Substitutions in a helical minibinder against Pseudomonas Rof

A lone tyrosine, set among acidic side chains on a helix, marks the binding site on the Rof protein of an unclassified Pseudomonas. The binder is a 74-residue miniprotein that lays two helices across this helix and the neighboring strands. All structures and binding effects here are predictions from modelled interfaces, and none is measured.

Target sequence: MNDSYQPIACDLYDYLEIACLHHYQLRIELTDGSELEAEAVNTAITANKEEFFVVRGTGGEQRLRMDRLLAITPLDAGASFGRVLLGNARC

Starting binder: SIEELREELKQLIRLYRYFKYRFEKVQRILKSGRLSEKRRKFYEQFAKRLIKRIKEYKKLIKADKKAIKEAMSQ

Folding the sequences together gives this model.
Amino acid sequence: MNDSYQPIACDLYDYLEIACLHHYQLRIELTDGSELEAEAVNTAITANKEEFFVVRGTGGEQRLRMDRLLAITPLDAGASFGRVLLGNARC
Amino acid sequence: SIEELREELKQLIRLYRYFKYRFEKVQRILKSGRLSEKRRKFYEQFAKRLIKRIKEYKKLIKADKKAIKEAMSQ
């Protein structure tokens, strides 16, 4: 079974970058139905062209493959955006 | 395969162009001269991150073009 990485829509990258710039605490919904809360830290792209959202939770930093993100929601007061849908896992 | 590399290259070029476009918009905001010190620092950091992403995509694009060229000489 092929689990190839698929880039998210281009305009959605801004939300991840803005979250990193503000160091937002996020509620992060994943395409597998799970959730976590973590601080936005960085984005990264690997040599095999998979892209990751780097976050920091109570257990430390972890990398989330961007095409596995369903939605992000900043929890900080005065955040510049609300819940943003990044993927379509329910299709 | 060459077809997989070409498809990957198309997607990398799309993202590269998008981040260049966003960088240009951020530079126009910075040139406006109507920003508080806090907002100016925010957009300066945003520009730095966008440059880093642009350089990463450019490097990957160059690598894919090289890989395609080498595959075609087989």
């Amino acid at each position: 079974m092929n689990d190839s990485y698929q880039p998210i829509a281009c305009d959605l990258y801004d939300y991840l970058e803005i979250a990193c710039l503000h160091h937002y605490q996020l509620r992060i919904e994943l395409t597998d139905g799970s959730e976590l809360e973590a601080e936005a830290v960085n984005t990264a792209i690997t040599a095999n062209k998979e892209e990751f959202f780097v976050v920091r939770g109570t257990g430390g930093e972890q990398r989330l493959r961007m095409d596995r993100l369903l939605a992000i929601t900043p929890l900080d007061a005065g955040a510049s955006f609300g819940r943003v849908l990044l993927g379509n896992a329910r299709c | 395969s060459i077809e997989e590399l070409r498809e990957e290259l198309k997607q990398l070029i799309r993202l590269y162009r998008y981040f260049k476009y966003r960088f240009e918009k951020v530079q126009r905001i910075l040139k406006s001269g109507r920003l508080s010190e806090k907002r100016r620092k925010f957009y300066e950091q945003f520009a730095k991150r966008l440059i880093k992403r642009i350089k990463e995509y450019k490097k990957l694009i160059k690598a894919d073009k090289k890989a395609i060229k080498e595959a075609m000489s087989q």

At the start, the binder's first helix meets target Cys10, Tyr13 and Asp14, while its second runs from target Leu21 past Glu17 to Ile45 and Lys49. Each trial is compared with the parent sequence, the best design up to that point. Substitutions always refer to the binder.

Trial 1. R49Y+D64W gives a large predicted loss. In the parent, these second-helix residues both form salt bridges, binder Arg49 with target Glu17 and binder Asp64 with target Lys49. The variant cannot be placed reliably on the target. Replacing both charges with bulky rings may be responsible, but the effects cannot be separated. The parent stays.

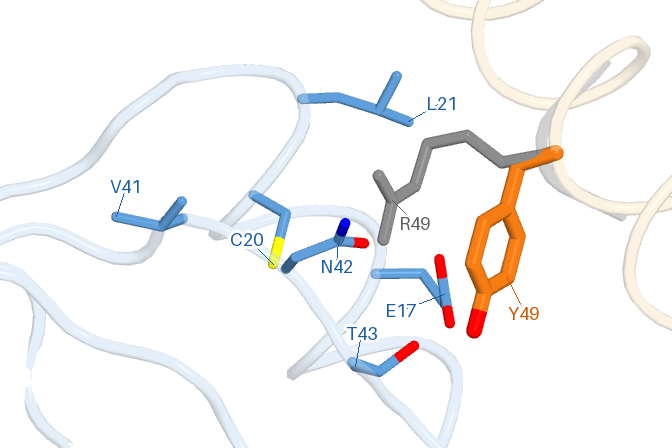
R49Y overlaid on the parent's pose near target Glu17, Leu21 and Asn42, with the old side chain gray, the new one orange and target residues blue. Here and below, any dashes link polar atoms that lie close in one sampled model; only those that persist from model to model count as bonds in the text.

Trial 2. Y18H+A63E outperforms the parent in silico. On the first helix, binder Tyr18 rests against target Cys10 and Asp11, whereas His18 hydrogen-bonds to Asp14 and the Cys10 backbone. A compact polar ring plausibly suits this acidic spot. Position 63 shows no persistent contact in this comparison, though neither substitution is tested alone. Both enter the parent sequence.

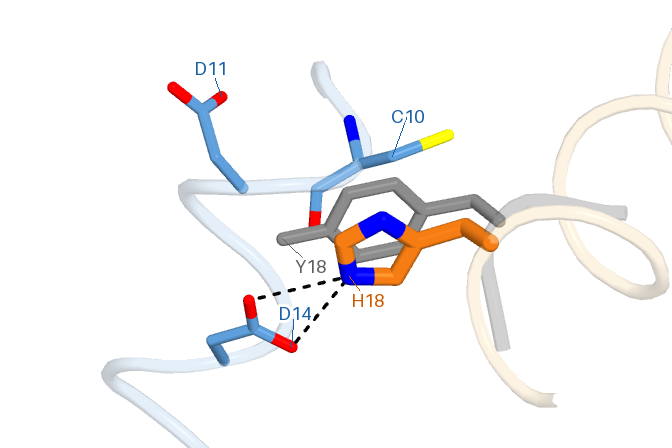
Y18H beside target Cys10, Asp11 and Asp14.

Trial 3. With R22L+R53K, predicted binding is reduced. On the first helix, binder Arg22 forms a salt bridge with target Asp14, which the uncharged leucine only grazes. On the second, Lys53 preserves the arginine's hydrogen bonds to target Tyr13 and Thr43. The missing salt bridge is the likelier cause, and the pair is dropped.

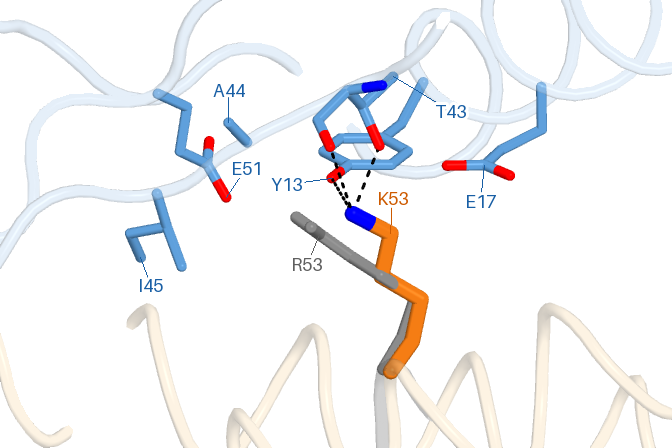
R53K among target Tyr13, Glu17, Thr43 and Glu51.

Trial 4. R22K+R53L is disfavored by the calculation. Binder Lys22 maintains the salt bridge to target Asp14. Leu53 lies against target Glu17 but cannot hydrogen-bond to Tyr13 or Thr43, so a hydrocarbon side chain may be a poor match for these polar surroundings. Neither substitution is kept.

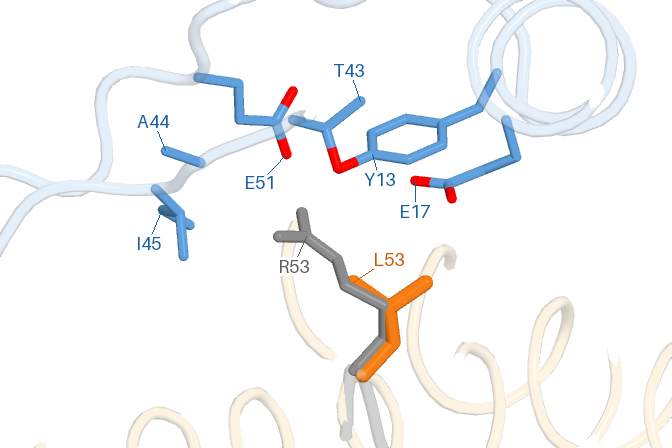
R53L among target Tyr13, Glu17, Thr43 and Glu51.

Trial 5. K25E leaves predicted binding essentially unchanged. Neither residue at this first-helix position stays in contact with the target, which probably explains why reversing the charge is tolerated. The parent keeps Lys25.

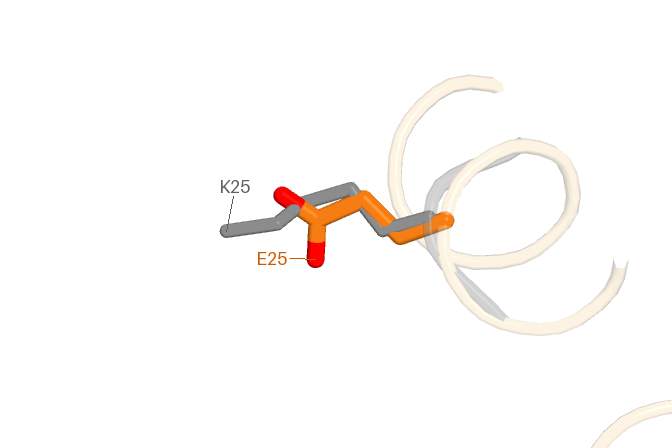
K25E, with no target residue near enough to be drawn.

Trial 6. R53K alone performs about as well as the parent in silico. Like arginine, binder Lys53 leans on target Tyr13 and hydrogen-bonds to it and to Thr43, and it also reaches the Thr43 backbone. Either long, positive donor seems to serve, which points to R22L as the source of the loss in trial 3. Arg53 is retained.

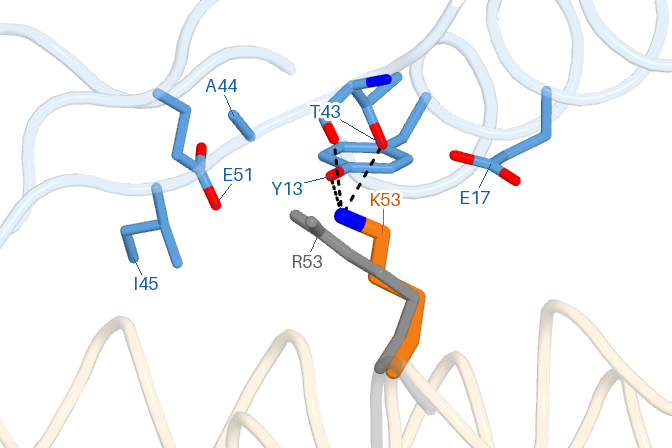
R53K near target Tyr13, Thr43 and Ile45.

Trial 7. For R53W, the calculation predicts a large loss. It finds no dependable binding arrangement, so the new contacts are unknown. A rigid, uncharged indole probably cannot fit where binder Arg53 reaches target Tyr13 and Thr43. The substitution is discarded.

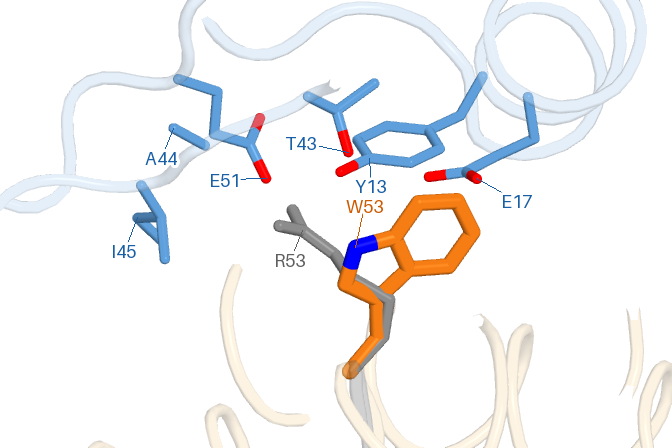
R53W overlaid on the parent's pose near target Tyr13, Glu17 and Thr43.

Trial 8. F42L+L60F makes no appreciable predicted difference. Both positions lie on the second helix. Binder Leu42 meets target Leu21 and His22, as phenylalanine does, while Phe60 adds target Ala47 to the leucine's contacts with Ile45 and Lys49. The substitutions could be individually neutral or could offset each other. The parent stands.

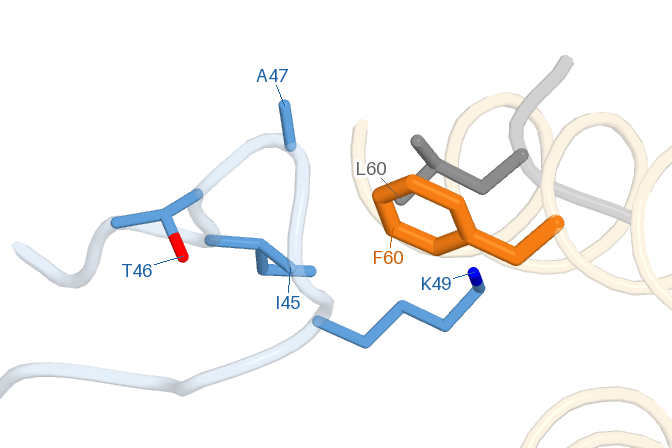
L60F beside target Ile45, Ala47 and Lys49.

Trial 9. Q45H+R53L underperforms by a wide margin in silico. Binder position 45, on the second helix, only brushes target Leu21 with either residue. Leu53 again gives up the hydrogen bonds to target Tyr13 and Thr43. That shared defect casts suspicion on leucine, although the contacts do not explain why this loss exceeds that of trial 4. The pair is rejected.

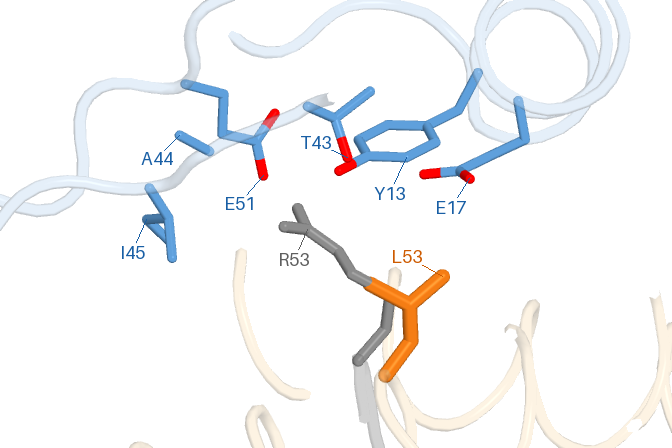
R53L near target Tyr13, Glu17 and Thr43.

Trial 10. F19P+F42R produces a predicted loss. Binder Phe19 sits against target Tyr13, which proline scarcely reaches, and proline may also distort the first helix. Consistent with this, neighboring His18 loses its hydrogen bonds to target Cys10 and Asp14, bonding to the Ile8 backbone instead. Binder Arg42 gains a hydrogen bond to the target Leu21 backbone but leaves His22. Neither is carried forward.

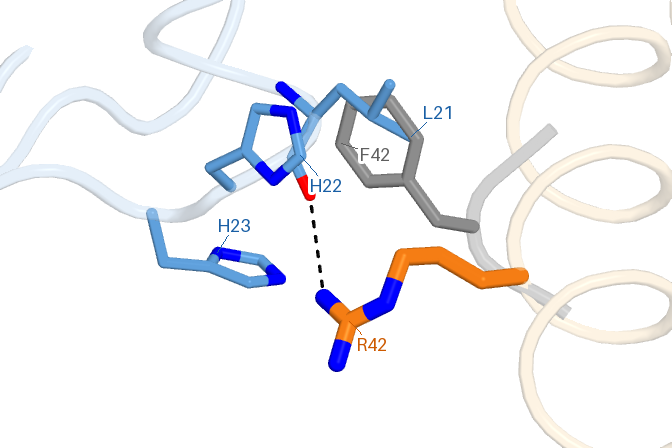
F42R near target Leu21, His22 and His23, with the parent overlaid on the new pose.

Trial 11. With L60F alone, predicted binding is improved. The ring covers target Ala47 as well as Ile45 and Lys49, probably burying more nonpolar surface than leucine can. Nearby, binder Arg53 gains a salt bridge to target Glu51, and binder Tyr57 settles against that glutamate. This suggests that F42L cancelled the benefit in trial 8. Phe60 joins the parent sequence.

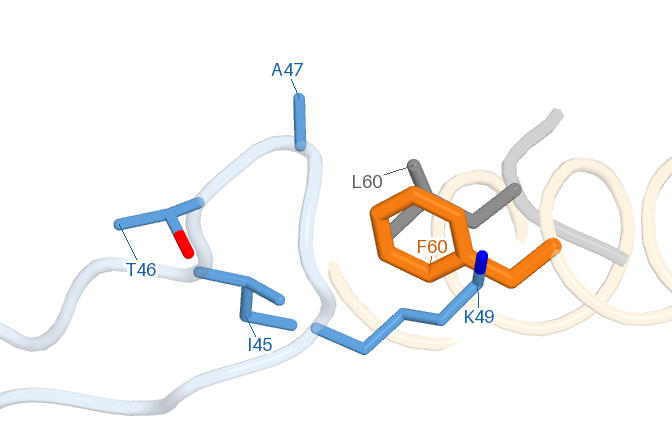
L60F against target Ile45, Thr46, Ala47 and Lys49.

Trial 12. F19I+R22K is strongly disfavored by the calculation. Binder Ile19 still touches target Tyr13, and Lys22 still pairs with target Asp14, although binder Arg53 loses its bridge to Glu51. These modest changes do not readily explain so large a loss. The ring at 19 or the arginine at 22 may provide a closer fit, and the parent keeps both.

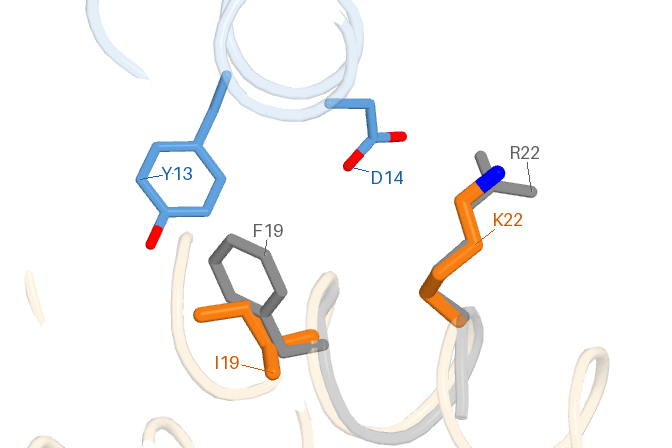
F19I+R22K beside target Tyr13 and Asp14.

Trial 13. Y57K underperforms the parent in silico. On the second helix, binder Tyr57 lies against target Ile45 and Glu51 and hydrogen-bonds to the latter. Lysine forms a salt bridge with Glu51 but abandons Ile45, and binder Arg53 loses its own bridge to Glu51. The added charge apparently cannot replace a side chain that both packs and donates a hydrogen bond. Tyr57 stays.

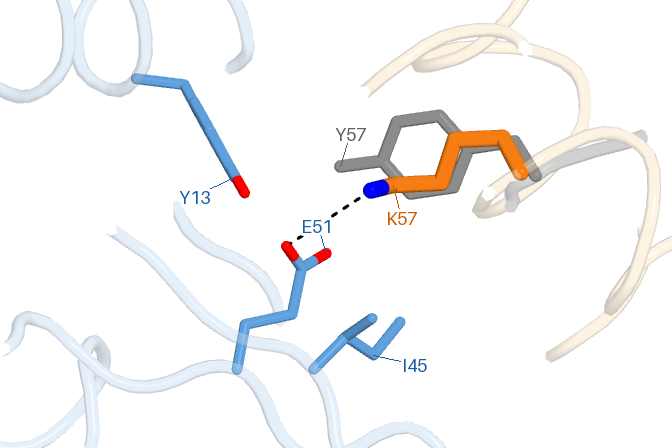
Y57K among target Tyr13, Ile45 and Glu51.

Trial 14. S73A has a negligible predicted effect. This position at the end of the binder's second helix makes no lasting target contact as serine or alanine. The parent is unchanged.

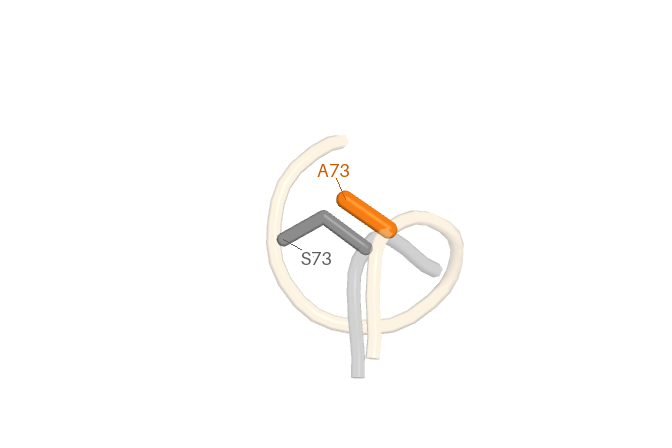
S73A, with no target residue within drawing distance.

Trial 15. A large predicted loss follows F42Y+Y57V. Binder Tyr42 preserves the contacts with target Leu21 and His22, but the short Val57 no longer engages Ile45 or Glu51. Together with trial 13, this suggests position 57 is the main problem, though a cost from the new hydroxyl at 42 remains possible. Both are set aside.

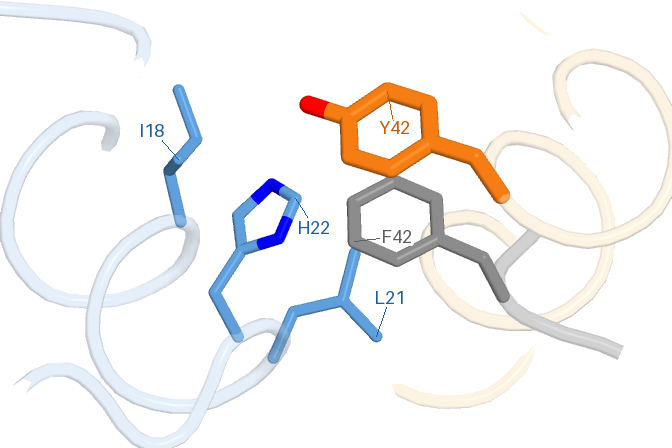
F42Y beside target Ile18, Leu21 and His22.

Trial 16. L15I+G33P yields a predicted gain. On the first helix, binder Ile15 keeps the leucine's contact with target Tyr13 and trades Cys10 for Pro7. Binder Arg53 shifts from target Glu51 toward hydrogen bonds with Asn42 and the Thr43 backbone. Pro33 lies in the binder's loop, without steady target contact, and may stiffen the link between the helices. Either substitution could be responsible, and both enter the parent sequence.

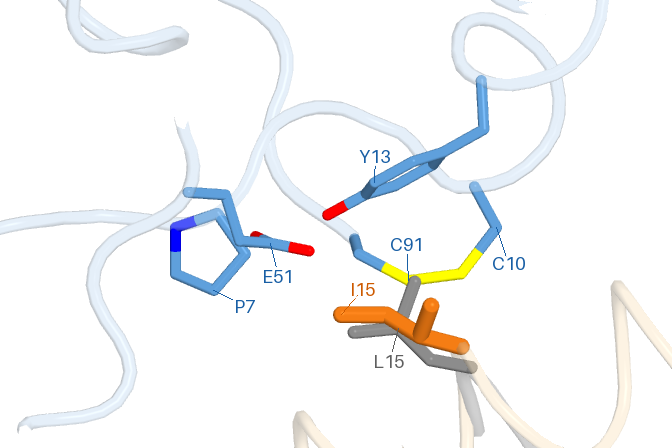
L15I among target Pro7, Cys10 and Tyr13.

Trial 17. Under R14M+R49T, predicted binding holds roughly level. Binder Arg14, on the first helix, touches target Cys91, whereas methionine only skims Cys10. Binder Thr49 gives up the arginine's salt bridge to target Glu17, its hydrogen bond to Asn42 and most of its packing with Cys20 and Leu21. Small packing gains elsewhere do not clearly explain this tolerance, but Arg49 appears less necessary than its contacts imply. The parent is kept.

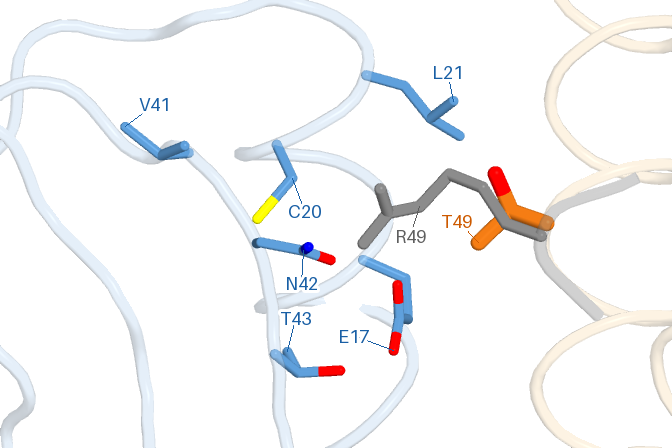
R49T near target Glu17, Cys20, Leu21 and Asn42.

The best design overall comes from trial 16 and carries L15I+Y18H+G33P+L60F+A63E. It shows a large predicted gain over the start, and its interface is modelled with confidence.

Final binder: SIEELREELKQLIRIYRHFKYRFEKVQRILKSPRLSEKRRKFYEQFAKRLIKRIKEYKKFIKEDKKAIKEAMSQ

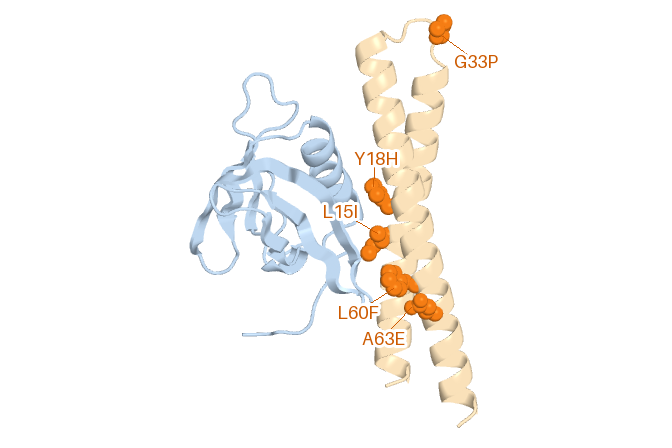
The final complex, with the target pale blue, the binder pale orange and side chains that differ from the start as orange spheres.

On the binder's first helix, the predictions favor a polar ring, His18, facing target Cys10 and Asp14, with Arg22 supplying a positive partner for Asp14. They favor Ile15 and Phe19 as nonpolar cover for target Tyr13. The evidence for all of these comes from paired substitutions.

On the second helix, the evidence is more direct. The predictions favor a long, positive hydrogen-bond donor at binder position 53, arginine or lysine, reaching target Thr43. They also favor Tyr57 spanning target Ile45 and Glu51, and Phe60 covering Ile45, Ala47 and Lys49. Binder Phe42 appears worth keeping against target Leu21 and His22. Binder Glu8 and Asp64 pair with target Lys49, but their individual value is untested, while binder positions 25 and 73 tolerate the changes tried.

The calculation disfavors tryptophan at binder position 53 and lysine at 57. Paired trials also argue against leucine at 22 or 53, proline or isoleucine at 19, valine at 57, and bulky rings at 49 and 64 together.